# Fitting an antibody to a charged helical surface

The site on this YCII-related domain-containing protein from Bacteroidota poses a problem of mixed chemistry. Its helices set charged side chains among hydrophobic ones, so a binder must cover the greasy patches while giving partners to the charges it buries.

Target sequence: MPHYMLKLVPCRPSFAQDMTDAERAVMMEHIAYWKPYLEDGTMIVFGPVADPAGAYGLGIVAVDSEEQAKQLMADDPASKINTYEYYPMRAVTKG

Starting antibody Fv: VH: EVQLVQSGAEVKKPGASVKVSCKASGYTFTDYIMYWVRQAPGQGLEWIGEIIIFNGKINFNEKFKSRATLTVDTSTSTAYLELSSLRSEDTAVYYCARFGLIDYWGQGTLVTVSS VL: DIQMTQSPSSLSASVGDRVTITCKASQNVNALLAWFQQKPGKAPKGLIYSASNLQSGVPSRFSGSGSGTDFTLTISSLQPEDFATYYCQQSRSDPYTFGQGTKVEIK

A model of the two together, with the target as the first chain:
């Protein structure tokens, strides 16, 4: 099964530190969006990466196609305010 | 104190347009997302669309996309909904609502469409 | 469009009763579901966001649960000020559709 690394790039480097109330509400929806996929195994792991140059979101998905990965990103409420990048990945998982 | 104050009731004929205003106060207007929702008399709620004020993106219920326009004037902290080609089924109370961790709603604007 | 169906359409209950309102989505909405309260002649007021998170200032007798297609709003001990119509709304897919509403009347 193909894997993709999803990178959610915030609209500014300081986003994690200075989110507005509306941005926090969107990011809470973002968490609620991914949780069921975490539970069914589509999302293997997700969370913020504390990069000193600016935090960003990381997710690793196991999907049937690139088109499915694109659709998952497009449906994420966070796409209204932040930008996804993604890369194919050969994952080694514990099984 | 967060307030959303909407323009007064309107009576329109079929085929006309209406522009409802929603003036915000008590918060940083450009930090938020504004929803528009309507409620026909005795009916439930219908989402019309949203404008993400800080980046300018607009999302519409497809039902309204050809007839609705969402705009803002940041100098007056005012959001606008314009709905054209009005029909009798557009008779409703129109609400603006500020999306955030706590929602705030305008008082509603009754638009009546009758011949 | 995702259809949101609430049950019951109306109910009557006494002060102190536990009230349960359900909301069923026609397709998966993840946990992207909110609950609103509306009193006659007033704008709606948000109660619950993301299925189970209580908005600030909302009394703790309100709670929400569910994920996917089946959701519940619970009022643990009904108060006279809870007389209102309650709506669920999904925000998973445009348009962000509401349920038809549940009217709660106090006996």
């Amino acid at each position: 099964m193909p894997h993709y690394m999803l990178k959610l790039v915030p609209c500014r480097p300081s986003f994690a530190q200075d989110m507005t109330d509306a941005e926090r509400a969107v990011m809470m929806e973002h968490i609620a969006y991914w949780k069921p996929y975490l539970e069914d195994g589509t999302m293997i792991v997700f969370g913020p990466v504390a990069d000193p140059a600016g935090a960003y979101g990381l997710g690793i998905v196991a999907v049937d196609s690139e088109e499915q990965a694109k659709q998952l990103m497009a449906d994420d409420p966070a796409s209204k305010i932040n930008t996804y990048e993604y890369y194919p990945m050969r994952a080694v998982t514990k099984g | 104190e967060v307030q959303l104050v909407q323009s007064g009731a309107e009576v329109k004929k079929p085929g006309a347009s209406v522009k409802v205003s929603c003036k915000a106060s008590g918060y940083t207007f450009t930090d938020y997302i504004m929803y528009w929702v309507r409620q026909a008399p005795g009916q439930g709620l219908e989402w019309i669309g949203e404008i993400i004020i800080f980046n300018g993106k607009i999302n519409f219920n497809e039902k309204f996309k050809s007839r609705a326009t969402l705009t803002v004037d940041t100098s007056t902290s005012t959001a606008y909904l314009e709905l054209s080609s009005l029909r009798s089924e557009d008779t409703a109370v129109y609400y603006c609502a500020r999306f955030g961790l706590i929602d705030y709603w305008g008082q509603g604007t009754l638009v009546t469409v009758s011949s | 469009d995702i259809q949101m169906t609430q049950s019951p359409s109306s109910l009557s209950a006494s002060v102190g009763d536990r009230v349960t309102i359900t909301c069923k989505a026609s397709q998966n909405v993840n946990a992207l579901l909110a609950w609103f309260q509306q009193k006659p002649g007033k704008a709606p007021k948000g109660l619950i966001y993301s299925a189970s998170n209580l908005q600030s200032g909302v009394p703790s007798r309100f709670s929400g649960s569910g994920s996917g297609t089946d959701f519940t709003l619970t009022i643990s001990s009904l108060q006279p000020e809870d007389f209102a119509t309650y709506y669920c709304q999904q925000s998973r897919s445009d348009p962000y559709t509401f349920g038809q509403g549940t009217k709660v009347e106090i006996k």

Numbering is sequential along each chain. Antibody residues are marked heavy or light, and unmarked residues belong to the target. All structures, and every verdict on binding, are computed rather than measured. Each trial modifies the baseline, the best design so far.

## Trial 1

According to the structural model, heavy R98S with heavy L101I greatly decreases binding. In the baseline's CDR-H3, heavy R98 forms a salt bridge with D21, while heavy L101 hydrogen-bonds to D21 through its backbone and rests against R24 and A25. The variant cannot be placed reliably. Either the lost charge or isoleucine's branching near the backbone could be responsible.

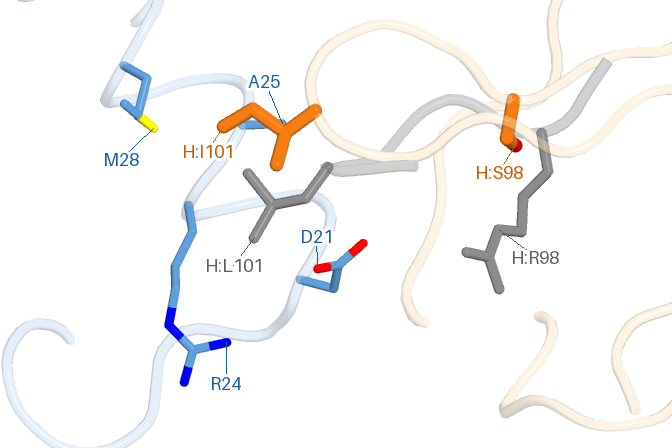
Heavy R98S and L101I overlaid on the baseline pose near D21, R24 and A25, with old side chains gray, new ones orange and target residues blue. Dashes in these pictures mark polar contacts in a single prediction; the text goes by what most predictions agree on, which may be fewer bonds.

## Trial 2

The variant with heavy I33F and heavy F99W behaves as an improved binder in the model. Heavy I33 in CDR-H1 only grazes A22 and V26, whereas phenylalanine lies against V26 and K80. Heavy W99 keeps the A25 and E29 contacts and adds V26, and light Y96 gains a hydrogen bond to K80. The larger rings plausibly cover hydrophobic V26 better, though their contributions are not separated. Both enter the baseline.

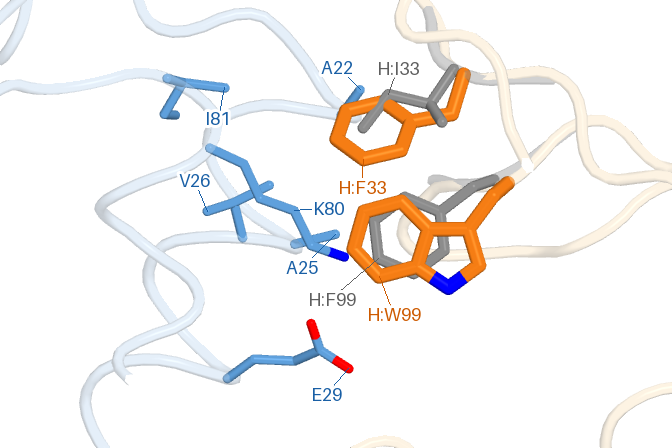
Heavy I33F and F99W beside A25, V26, E29 and K80.

## Trial 3

Heavy W99Y with light R92K makes predicted binding weaker. The tyrosine keeps tryptophan's contacts and adds hydrogen bonds to E29 and the backbone of A25 and V26. In CDR-L3, light R92 lies against Y33, hydrogen-bonds to Y37 and forms a salt bridge with D75; lysine retains only Y33. Light S91 also loses its hydrogen bond to E29. The losses apparently outweigh the gains.

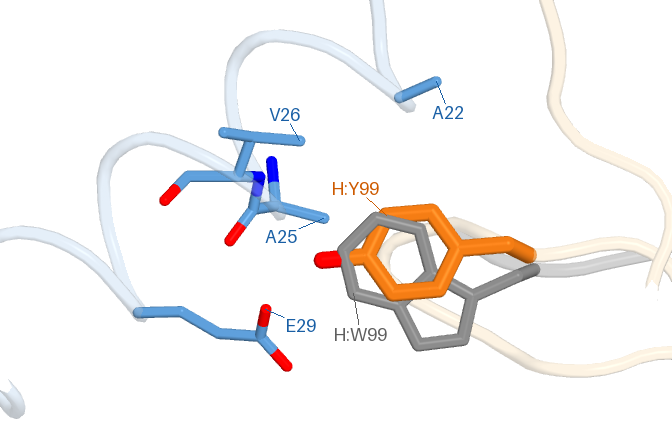
Heavy W99Y beside A22, A25, V26 and E29.

## Trial 4

In the model, heavy D31V with heavy L101S sharply decreases binding, leaving no dependable complex. Heavy D31 in CDR-H1 touches T20, and valine removes its charge. Serine strips away the hydrophobic bulk that heavy L101 sets against the D21–A25 stretch. Both failed pairs involving this leucine suggest that it matters, but neither isolates it.

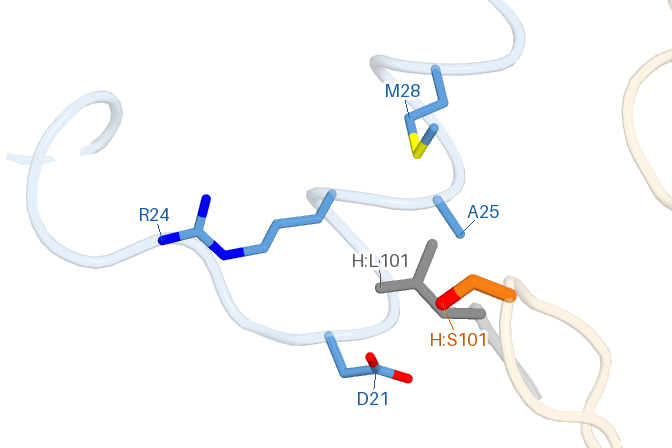
Heavy L101S overlaid on the baseline pose near D21, R24 and A25.

## Trial 5

The variant with heavy Y32K and light N53F is predicted to be a severely compromised binder. Heavy Y32 covers D21 and A22, while light N53 in CDR-L2 only brushes M28. Lysine beside an acid and phenylalanine beside methionine both sound reasonable, yet no credible pose emerges. Losing the tyrosine ring or crowding M28 might explain it.

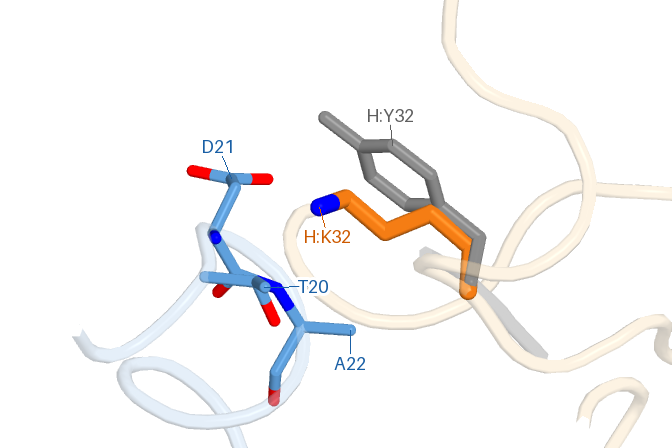
Heavy Y32K overlaid on the baseline pose near T20, D21 and A22.

## Trial 6

Heavy W99N makes computed binding essentially no different. Asparagine gives up the contacts with A25, V26 and E29 and just skims A22. Light S91 loses its bond to E29, while heavy R98 regains a salt bridge with D21, perhaps compensating. The large ring seems dispensable, although the baseline keeps it.

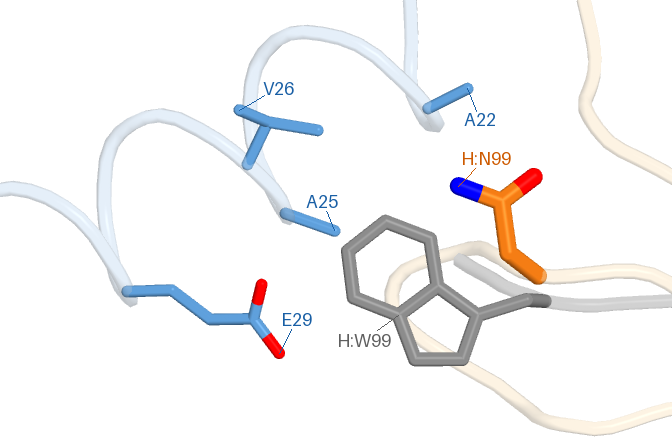
Heavy W99N beside A22, A25, V26 and E29.

## Trial 7

The model indicates that light R92P drastically decreases binding, and it finds no trustworthy pose. Proline cannot reproduce arginine's bonds to Y37 and D75, and its ring restricts the loop's backbone. Either effect could contribute.

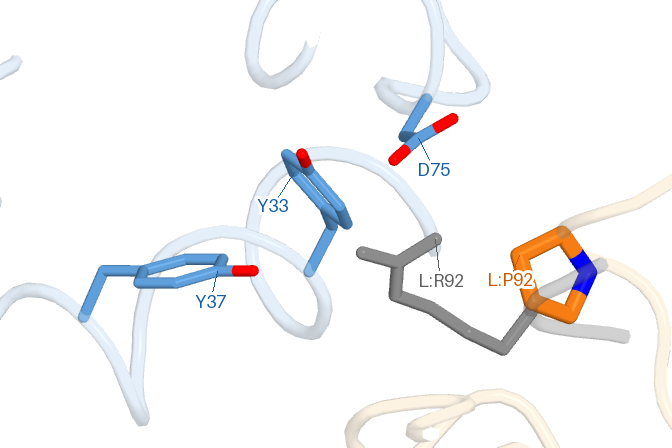
Light R92P near Y33, Y37 and D75.

## Trial 8

Heavy W99Y alone behaves as a binder roughly equivalent to the baseline in the model, and is not adopted. Tyrosine again covers A25, V26 and E29 and makes its extra hydrogen bonds, also touching A22. Such bonds may merely replace those made with water. This result points to light R92K as the liability in trial 3.

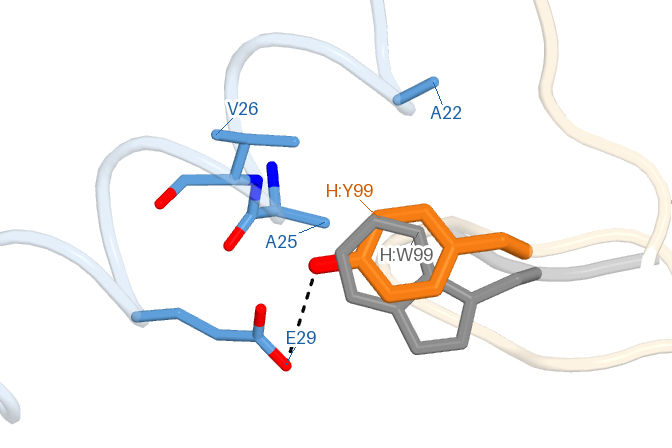
Heavy W99Y beside A22, A25, V26 and E29.

## Trial 9

Light D94N makes predicted binding stronger. Neither side chain at this CDR-L3 position touches the target consistently, so contacts do not explain the gain. Removing a negative charge may ease longer-range repulsion from this acid-rich site. The change joins the baseline.

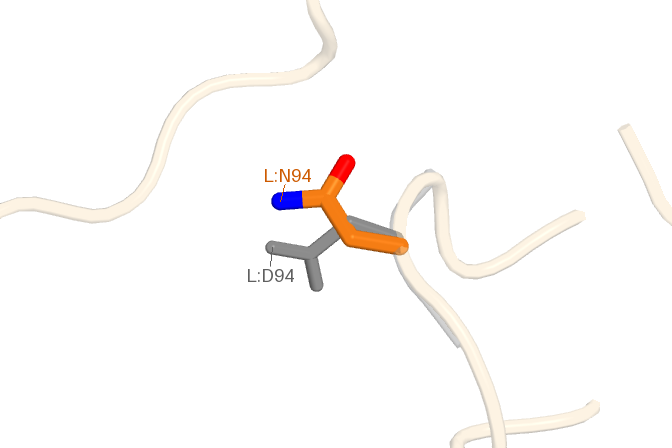
Light D94N, with no target residue close enough to draw.

## Trial 10

According to the model, heavy F33V greatly decreases binding. In this baseline, heavy F33 spans V26, K80 and I81; with valine, the antibody finds no convincing placement. Valine, like the original isoleucine, is probably too short to bridge these residues, so hydrophobicity alone seems insufficient.

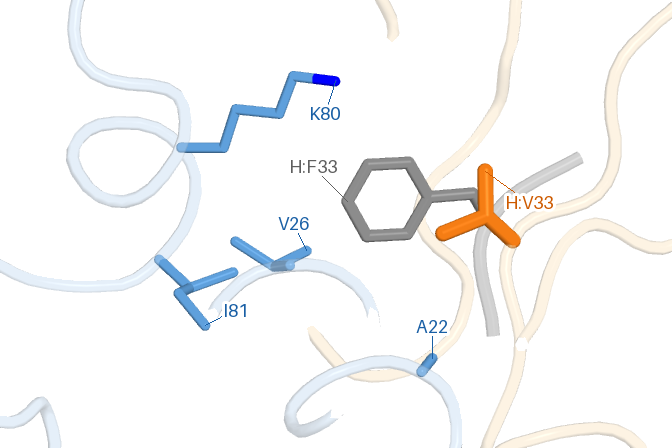
Heavy F33V near V26, K80 and I81.

## Trial 11

The variant with light N30F and light S91K is modelled as a poorer binder. In CDR-L1, phenylalanine keeps the Y33 and P36 contacts and reaches Y37, but forfeits asparagine's hydrogen bond to the Y33 backbone. Light K91 turns serine's hydrogen bond with E29 into a salt bridge. Meanwhile, light R92 loses its Y37 bond and its close fit against Y33 and D75. The bulkier newcomers may disturb this neighbor at a net cost.

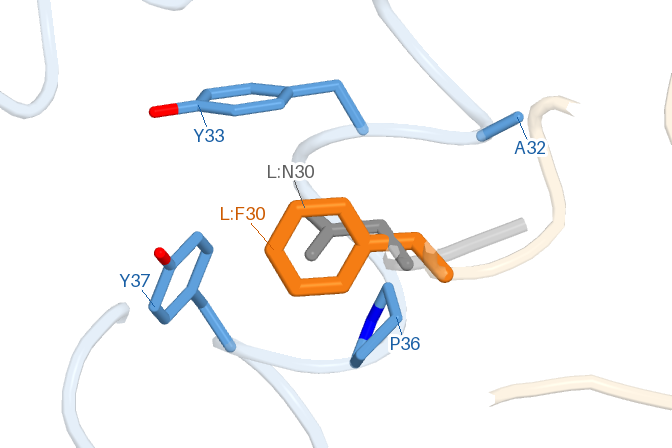
Light N30F beside Y33, P36 and Y37.

## Trial 12

Light L32F makes predicted binding far weaker, with no reliable pose. The CDR-L1 leucine nestles among E29, Y33 and P77, a space that probably cannot accommodate a larger, rigid ring.

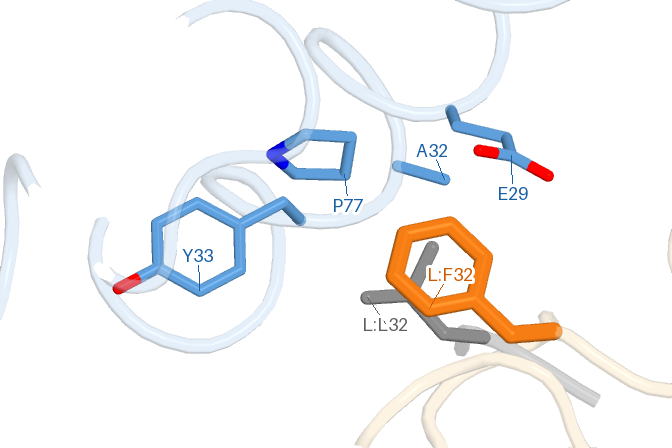
Light L32F near E29, Y33 and P77.

## Trial 13

In the model, heavy N55L with light N30Y sharply decreases binding, and the complex is left uncertain. Both asparagines hydrogen-bond to the target's backbone, heavy N55 in CDR-H2 at K80 and light N30 at Y33. Leucine's side chain cannot make such a bond, and tyrosine's hydroxyl is probably too far out. The blame cannot be divided between them.

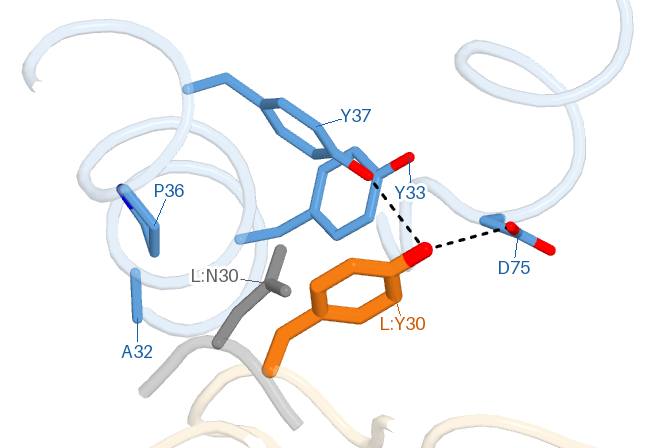
Light N30Y near Y33, P36 and Y37.

## Trial 14

Light R92K alone behaves as a compromised binder in the model. As in trial 3, lysine touches Y33 but loses Y37 and D75. Since the charge is unchanged, arginine's advantage probably lies in its longer reach and its flat guanidinium group, which can bond to several partners at once.

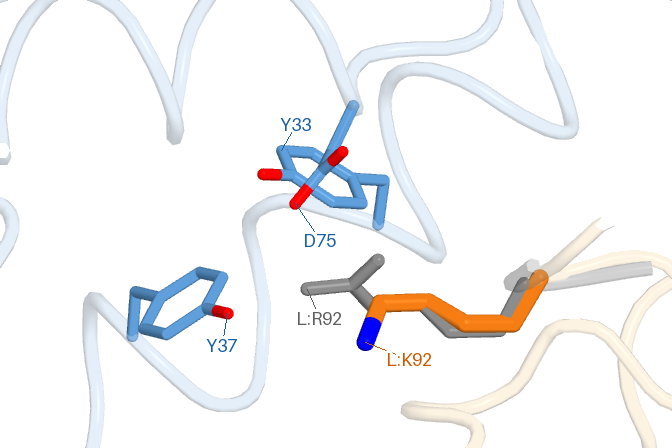
Light R92K near Y33, Y37 and D75.

## Trial 15

Heavy D31E with light S50I makes predicted binding stronger. Glutamate preserves the charge and the T20 contact. In CDR-L2, serine only grazes M28, E29 and A32, whereas isoleucine settles against M28 and E29. Better hydrophobic coverage is a plausible cause, though neither change is tested alone. The gain comes despite heavy L101 losing its D21 and R24 contacts. Both changes are carried forward.

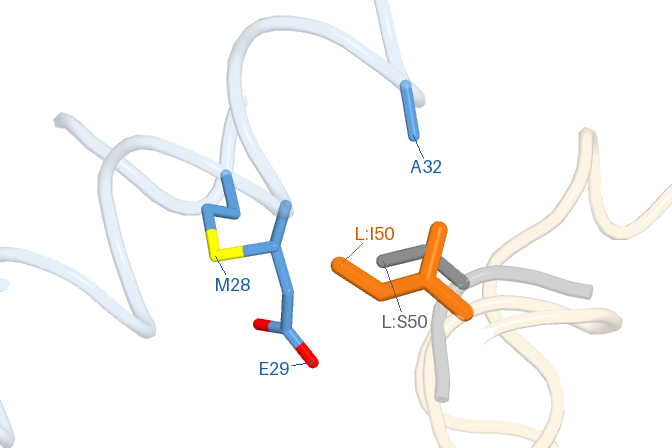
Light S50I beside M28, E29 and A32.

## Trial 16

The structural model has heavy F33Y with light I50K greatly decreasing binding, with no dependable pose. Tyrosine adds a hydroxyl to the ring lying among V26, K80 and I81, while lysine puts a charge where isoleucine covers M28 and E29. Either polar group might be poorly accommodated, even with E29 available to pair with lysine.

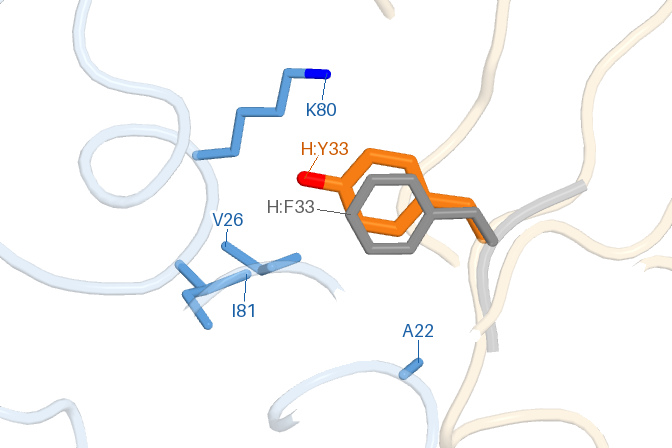
Heavy F33Y overlaid on the baseline pose near V26, K80 and I81.

## The resulting design

The best design comes from trial 15 and carries heavy D31E, I33F and F99W with light S50I and D94N. Its predicted binding is far better than the starting antibody's, and its interface is modelled with confidence.

Final sequence: VH: EVQLVQSGAEVKKPGASVKVSCKASGYTFTEYFMYWVRQAPGQGLEWIGEIIIFNGKINFNEKFKSRATLTVDTSTSTAYLELSSLRSEDTAVYYCARWGLIDYWGQGTLVTVSS VL: DIQMTQSPSSLSASVGDRVTITCKASQNVNALLAWFQQKPGKAPKGLIYIASNLQSGVPSRFSGSGSGTDFTLTISSLQPEDFATYYCQQSRSNPYTFGQGTKVEIK

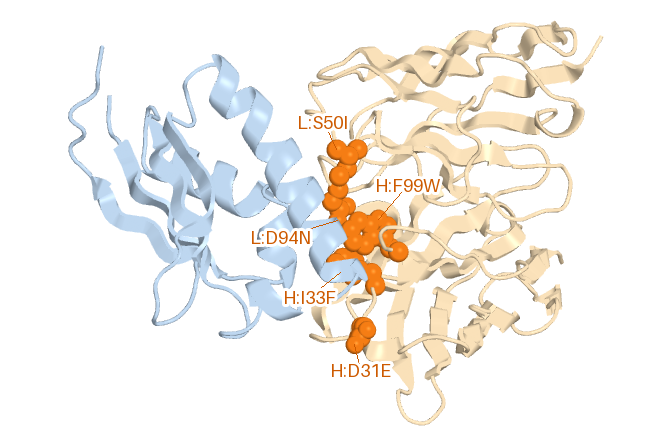
The final complex, with the target pale blue, the antibody pale orange and side chains that differ from the start as orange spheres.

## What this target wants

The predictions favor phenylalanine at heavy 33 to span V26, K80 and I81, leucine at light 32 against E29 and Y33, and arginine at light 92 to engage Y33, Y37 and D75. They also favor neutral asparagine over aspartate at light 94. Heavy 99 is permissive, accepting tryptophan, tyrosine or asparagine.

Evidence from paired changes is less certain. It supports isoleucine at light 50 against M28, an acid at heavy 31, and keeping heavy Y32 and L101. It also supports small polar hydrogen-bonding side chains at heavy N55, light N30 and light S91. Heavy E50, never varied, supplies a salt bridge to K80.

The models argue against shrinking heavy F33, enlarging light L32, or replacing light R92, even with lysine. Added hydrogen bonds or salt bridges do not by themselves ensure better predicted binding, especially when neighboring contacts are lost.